Side-chain replacements in a minibinder against S-crystallin 3

The surface covered by the binder on S-crystallin 3, from the octopus Enteroctopus dofleini, was made of helices and neighbouring loops, with a mixture of nonpolar, polar and charged side chains. The binder was a helical protein of 78 residues.

Target sequence: MPSYTLHYFNHRGRAEICRMLFAAAGVQYNDRRIESSEWNGMRNQMPCNMMPMLELDNRTQIPQSMAMARYLAREFGYHGKSNMEMARVDFISDCFYDIMDDYMRMYQDGNCRMMFQRSRDMNSSSESRMRFQETCRRILPFMERTLDMHSGGSKFFMGDQMTMADMMCYCALENPLMEESSMLSSYPKLMSLRNRVMSHPKMCNYLKKRCRTDF

Starting binder sequence: GDAEDADRQLIRGLNFLSDLPEKYGIENADVERLKAIVRRLHESEDAPEKVDRFFDKLEDYLKSDDPGKEVKKLYDEF

Computed backbone of the complex, before any changes:
Amino acid sequence: MPSYTLHYFNHRGRAEICRMLFAAAGVQYNDRRIESSEWNGMRNQMPCNMMPMLELDNRTQIPQSMAMARYLAREFGYHGKSNMEMARVDFISDCFYDIMDDYMRMYQDGNCRMMFQRSRDMNSSSESRMRFQETCRRILPFMERTLDMHSGGSKFFMGDQMTMADMMCYCALENPLMEESSMLSSYPKLMSLRNRVMSHPKMCNYLKKRCRTDF
Amino acid sequence: GDAEDADRQLIRGLNFLSDLPEKYGIENADVERLKAIVRRLHESEDAPEKVDRFFDKLEDYLKSDDPGKEVKKLYDEF
């Protein structure tokens, strides 16, 4: 088995799906949480000048969080067994990634003033917040229906076995739910699924004991 | 309500501060200290106003020539 190093900031963010995959598989890895001073010296040496990055055997570098996640999910058996199963895991995961990406971009691309306008000027404050809300209105009902149709809503997206799709549903919605706890009030099957991921024998110890970060 | 708005303000503030190392090169230790200030202000009377003032000043310091140095002024101002 190769050695693995995950490079990211001290955030859950775009790297948390990979950490969840490592935990579910019981695979040891180096969880490198990069300091800003270190990043300033590393940035131009990273693929695409970005994080996260997955490094194998201290040599092979895989950038792009969803590519990294798919690589690990295939290696650990959390992606699916057939081409069609992999496609289903992928489209579900990418739907939740769209929510997470829009959410994170509100904070990465905005400034303080746009972020902290309480109620005074909400409509002019964030085009990115409106985009995030639109994405949620489109994707959450689709995901609720997808869970209901495929597994009856009482299991995981692919049936009896947890996959990367279920893990993405959990981590992509963490910060949105912290900000708006009623976000899933119309989607009780998604909320129940997130509880099943949290209590899953392969996941629960990691989620209980992991580094507590705001982002 | 007002309590829910204040809690939302806190979450948004902590999220914004978490990105400072990547965006501005602010050291993690300084980010944690800034978060501690925001959490304390959130617990105070007139929290929404104080948190707004904190982030107004933070924005000014982030636009400066040396954000890493300037944001430390917030330690004494709040």
């Amino acid at each position: 088995m190769p050695s693995y190093t995950l490079h990211y900031f001290n955030h859950r963010g775009r790297a948390e799906i990979c950490r969840m995959l490592f935990a579910a598989a019981g695979v040891q890895y180096n969880d490198r949480r990069i300091e800003s001073s270190e990043w300033n010296g590393m940035r131009n040496q990273m693929p695409c000048n970005m994080m996260p990055m997955l490094e194998l055997d201290n040599r092979t570098q895989i950038p792009q969080s969803m590519a990294m996640a798919r690589y690990l999910a295939r290696e650990f058996g959390y992606h699916g067994k057939s081409n069609m199963e992999m496609a289903r895991v992928d489209f579900i995961s990418d739907c939740f990634y769209d929510i997470m990406d829009d959410y994170m971009r509100m904070y990465q691309d905005g400034n303080c003033r746009m972020m902290f306008q309480r109620s005074r000027d909400m409509n002019s404050s964030s085009e990115s917040r409106m985009r995030f809300q639109e994405t949620c209105r489109r994707i959450l009902p689709f995901m609720e229906r997808t869970l209901d149709m495929h597994s009856g809503g009482s299991k995981f997206f692919m049936g009896d076995q947890m996959t990367m799709a279920d893990m993405m549903c959990y981590c992509a919605l963490e910060n949105p739910l912290m900000e708006e706890s009623s976000m899933l009030s119309s989607y009780p099957k998604l909320m129940s699924l997130r509880n099943r991921v949290m209590s899953h024998p392969k996941m629960c110890n990691y989620l209980k004991k992991r580094c507590r970060t705001d982002f | 309500g007002d309590a829910e708005d204040a809690d939302r303000q806190l979450i948004r503030g902590l999220n914004f501060l978490s990105d400072l190392p990547e965006k501005y090169g602010i050291e993690n230790a300084d980010v944690e200290r800034l978060k501690a200030i925001v959490r304390r202000l959130h617990e105070s009377e007139d929290a929404p106003e104080k948190v707004d003032r904190f982030f107004d000043k933070l924005e000014d310091y982030l636009k400066s020539d040396d954000p890493g140095k300037e944001v430390k002024k917030l330690y004494d101002e709040f």

All structures and effects on binding described here were computed rather than measured. Each mutant was made from, and compared with, the parent sequence, meaning the best design up to that point.

The D7R/E59S mutant was predicted to perform on par with the starting design. In helix 1, D7 had no stable partner, whereas R7 hydrogen-bonded to the backbone of target M178 and E179. In helix 3, the shorter S59 still touched target C112 but no longer R113. These changes may have offset each other, and the pair was not kept.

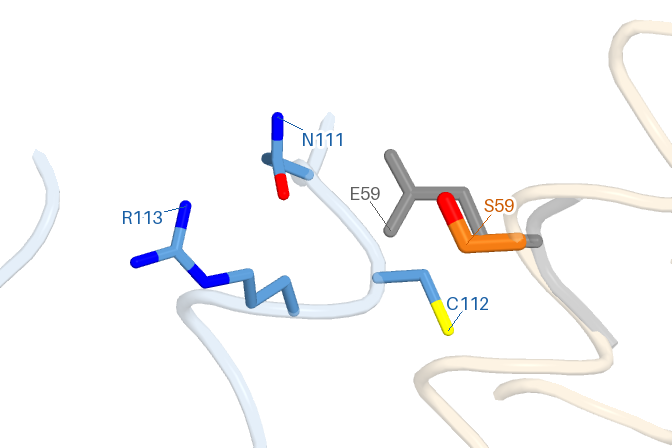
E59S is shown near target N111, C112 and R113, with the old side chain gray, the new one orange and target residues blue. These views use one predicted model apiece and draw its polar contacts as dashes; a bond that most other predictions lack is treated as absent in the text.

Introducing Q9I gave slightly looser predicted binding. This helix 1 position exchanged contact with target R118 for contact with F116 and M122. Such nonpolar neighbours should suit isoleucine, so the contacts did not explain the decline.

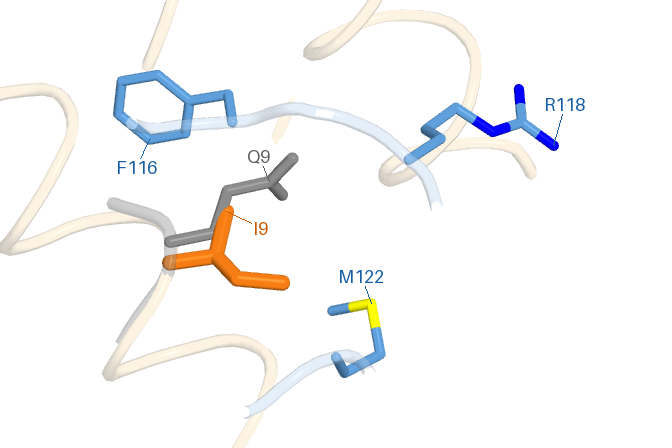
Q9I is shown with target F116, R118 and M122.

R12N was a large loss for predicted binding. From helix 1, R12 had lain against target Y107 and formed a salt bridge with E179, despite the nearby positive charge of target R129. The mutant could not be placed reliably on the target, perhaps because asparagine lacks both the reach and the charge of arginine.

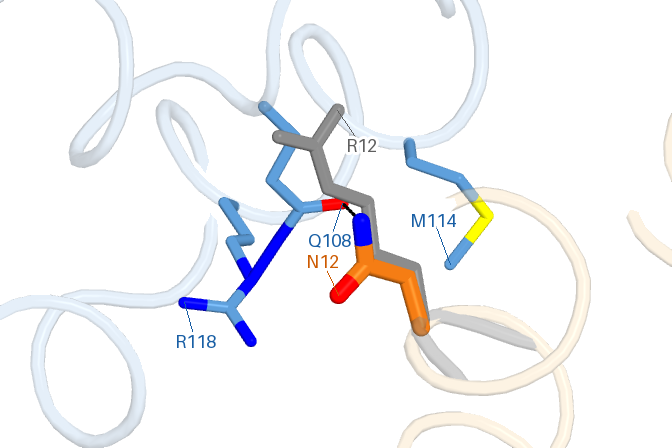
R12N is shown with target Q108, M114 and R118, with the parent superimposed on the mutant.

Relative to the parent sequence, D7R/K63E was predicted to bind slightly better. R7 again reached the backbone of target M178 and E179. In helix 3, where K63 had made no lasting contact, E63 formed a salt bridge with target R113, as did binder D60. Neither replacement could be credited alone, and both were carried forward.

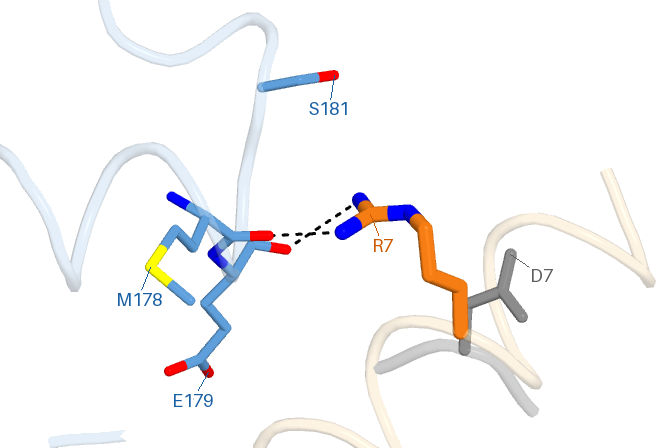
D7R is shown with target M178, E179 and S181.

D52L/E59N left predicted binding about as it was. In helix 3, D52 had only grazed target F116, whereas L52 rested against F116 and R120. N59 hydrogen-bonded to the backbone of target R113 instead of C112. Contacts lost between helix 1 and target H11 and Q108 may have cancelled any benefit.

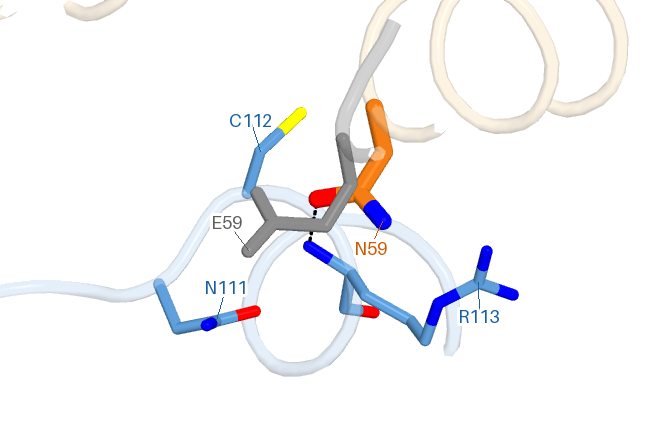
E59N is shown with target N111, C112 and R113.

D5E made essentially no difference to computed binding. Neither acidic side chain engaged the target consistently from this site early in helix 1, and the parent sequence was retained.

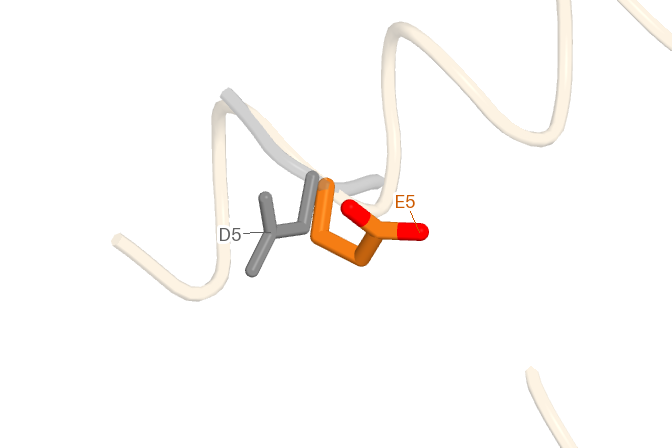
D5E is shown with no target residue near enough to draw.

The R7D/E59D mutant performed on par with the parent sequence in the predictions. Restoring D7 removed the hydrogen bonding to target M178 and E179. D59 kept the bond to the backbone of target C112 but lost touch with R113, as did binder E63. These interactions therefore seemed dispensable, although R7 and E59 stayed in the parent sequence.

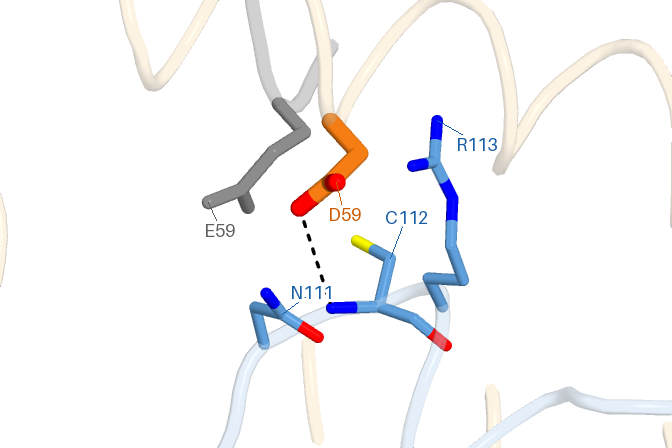
E59D is shown with target N111, C112 and R113.

With N28I, modelled binding became looser. In helix 2, N28 had both touched target E35 and hydrogen-bonded to it. Isoleucine preserved the contact but not the bond, and setting a nonpolar group beside a carboxylate was a likely source of the penalty.

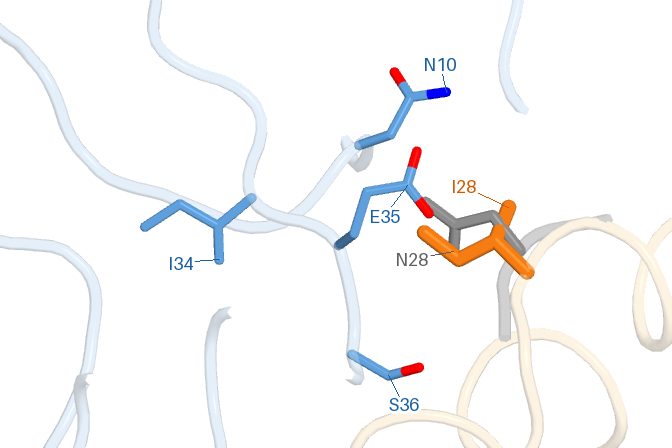
N28I is shown with target N10, I34, E35 and S36.

I11H/E22W was a heavy loss for computed binding. In helix 1, I11 had nestled against target M178 and E179, while E22 had touched target F9 and hydrogen-bonded to Q108. No dependable model of the complex emerged. The polarity of histidine or the bulk of tryptophan could have been responsible, but their effects were not separated.

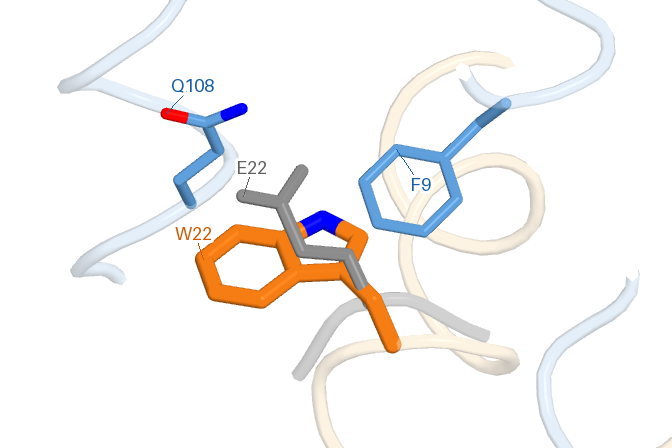
E22W is shown with target F9 and Q108.

Compared with the parent sequence, P48D was expected to bind about the same. Neither residue made a persistent target contact from this helix 3 site. The salt bridge between binder E63 and target R113 again disappeared without evident cost.

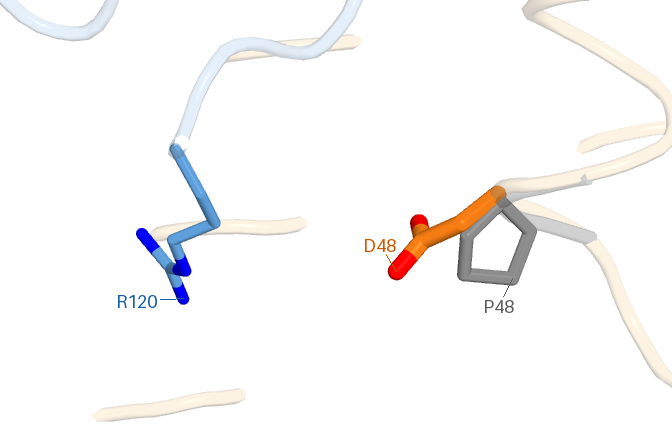
P48D is shown with target R120.

F16R/K23I greatly weakened predicted binding and left the binder's placement uncertain. In helix 1, F16 had sat against target N111, C112 and M115, and K23 had hydrogen-bonded to the backbone of target Q108 and G110. Arginine brought charge to a largely nonpolar patch, and isoleucine had no side-chain hydrogen-bond donor. Either could have caused the decline.

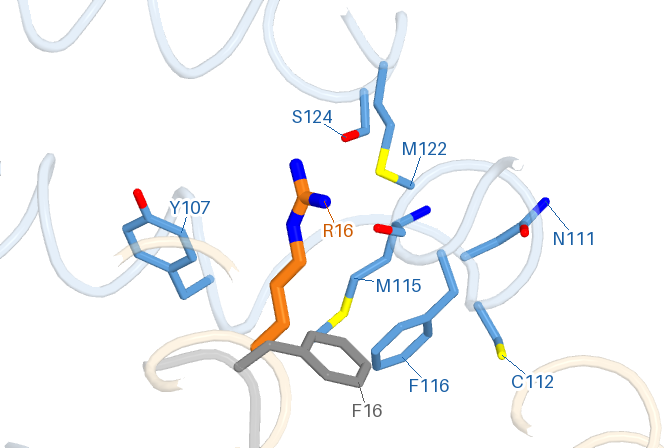
F16R is shown with target Y107, N111, C112, M115 and F116.

S18D/Y24L was predicted to impair binding severely, and its binding geometry could not be established. In helix 1, S18 had lain against target F215 and made a backbone hydrogen bond to H11, while Y24 had no regular target partner. Aspartate may have been repelled near target D214, or losing the tyrosine may have disturbed the binder's own fold.

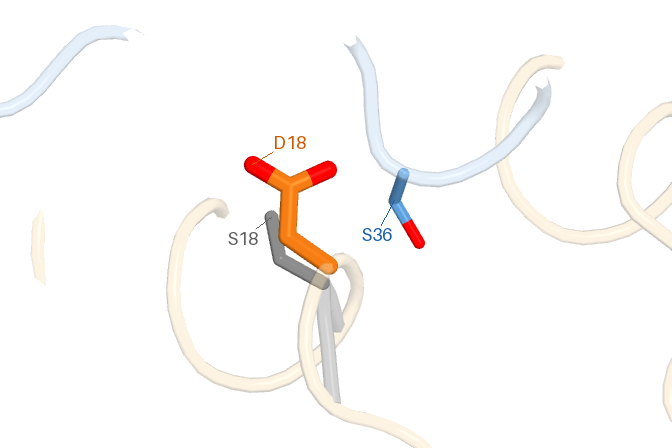
S18D is shown with target S36, with the parent superimposed on the mutant.

The S18I/N28S mutant roughly matched the parent sequence in predicted binding. I18 kept the backbone bond to target H11 and spread its packing from F215 to H11 and D214. S28, like asparagine, hydrogen-bonded to target E35. Position 18 thus appeared to have room for a larger nonpolar residue, but the pair was not adopted.

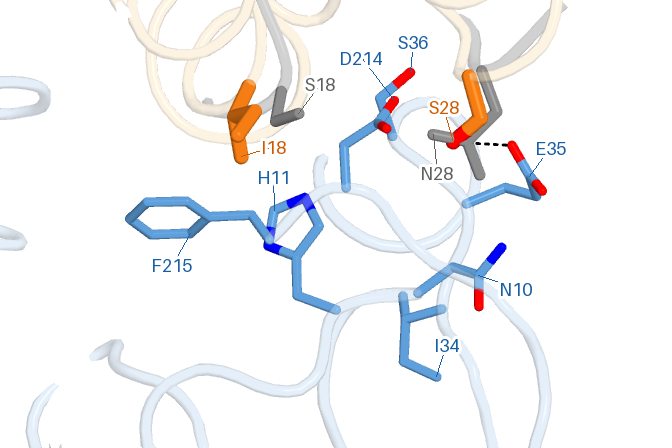
S18I and N28S are shown with target H11, E35, D214 and F215.

Introducing N28Y loosened predicted binding slightly. Tyrosine still touched target E35 but traded the hydrogen bond to it for bonds to the backbone of target N10 and I34. Partial compensation of this kind would explain why it fared less poorly than isoleucine.

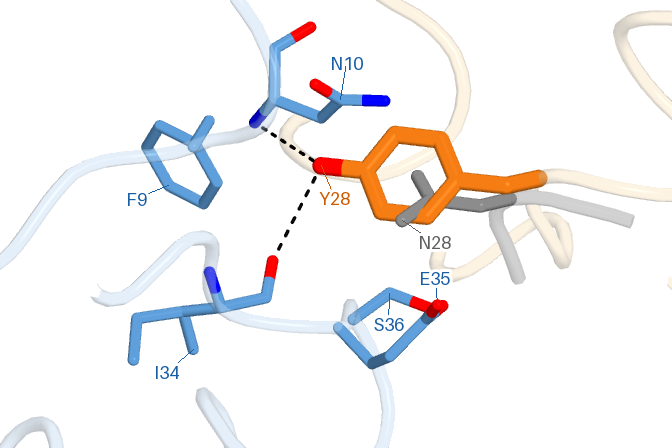
N28Y is shown with target N10, I34 and E35.

D19F was a large gain for predicted binding. In helix 1, D19 had touched and hydrogen-bonded to target Q108, whereas the phenyl ring lay among target M104, Y107, Q108 and F215. Covering this largely nonpolar, aromatic patch probably outweighed the lost hydrogen bond, and it may also have avoided the cost of stripping water from a carboxylate. Binder N15 also regained a hydrogen bond to target N175. D19F entered the parent sequence.

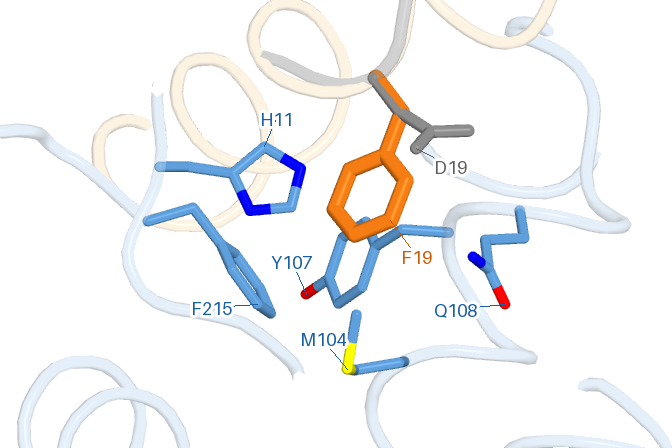
D19F is shown with target M104, Y107, Q108 and F215.

Relative to this parent sequence, E59S was predicted to bind slightly better. Serine kept the contact with target C112 and the bond to the backbone of R113, and now also rested against R113. Binder D60 gained a salt bridge with that arginine, and binder L62 reached target C112, suggesting that the small side chain let helix 3 settle closer. E59S was kept, although its earlier neutral pairing with D7R suggested that the benefit depended on context.

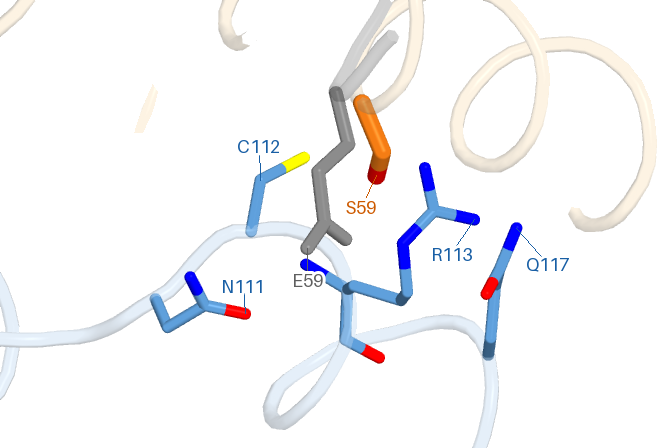
E59S is shown with target N111, C112, R113 and Q117.

I11Y/N15P weakened modelled binding and was not kept. Y11 touched target M178 and E179, as isoleucine had. P15 stayed against target Y107 and F215 but lost the asparagine's hydrogen bonds to target Y103 and N175. Proline also tends to distort helices, making it the likelier cause, though it was not tested alone.

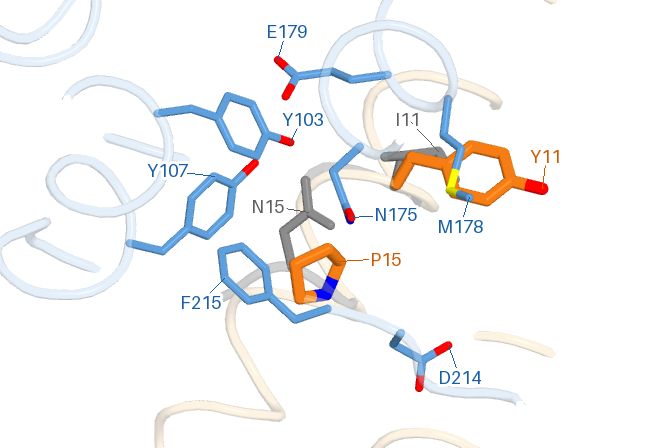
I11Y and N15P are shown with target Y103, Y107, N175, M178, E179 and F215.

The best design overall carried D7R, D19F, E59S and K63E. Its interface was modelled with confidence, and it was predicted to bind far better than the starting design.

Final binder sequence: GDAEDARRQLIRGLNFLSFLPEKYGIENADVERLKAIVRRLHESEDAPEKVDRFFDKLSDYLESDDPGKEVKKLYDEF

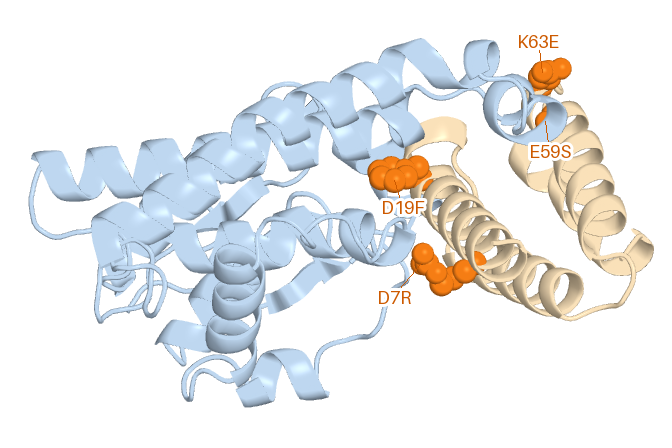
The whole final complex is shown with the target pale blue, the binder pale orange and side chains that differ from the start as orange spheres.

Against this target, the predictions favored an interface carried mainly by binder helix 1. The clearest preferences were for phenylalanine at position 19, facing target M104, Y107 and F215, and for a long, positive arginine at 12, paired with target E179. They also favored keeping nonpolar I11 and F16 and hydrogen-bonding N15, E22 and K23 in the binder, although these were replaced only in pairs. Position 18 accommodated serine or isoleucine.

Beyond that helix, the predictions favored a small polar residue at 28 that could hydrogen-bond to target E35. More weakly, they favored serine at 59, with acidic neighbours facing target R113. Binder positions 5 and 48 mattered little. The changes to avoid were shortening and neutralizing R12, placing a nonpolar or bulky residue at 28 and, marginally, isoleucine at 9. The double mutants also argued for caution with proline at 15, charge at 16 or 18, histidine at 11, tryptophan at 22, and aliphatic residues at 23 or 24.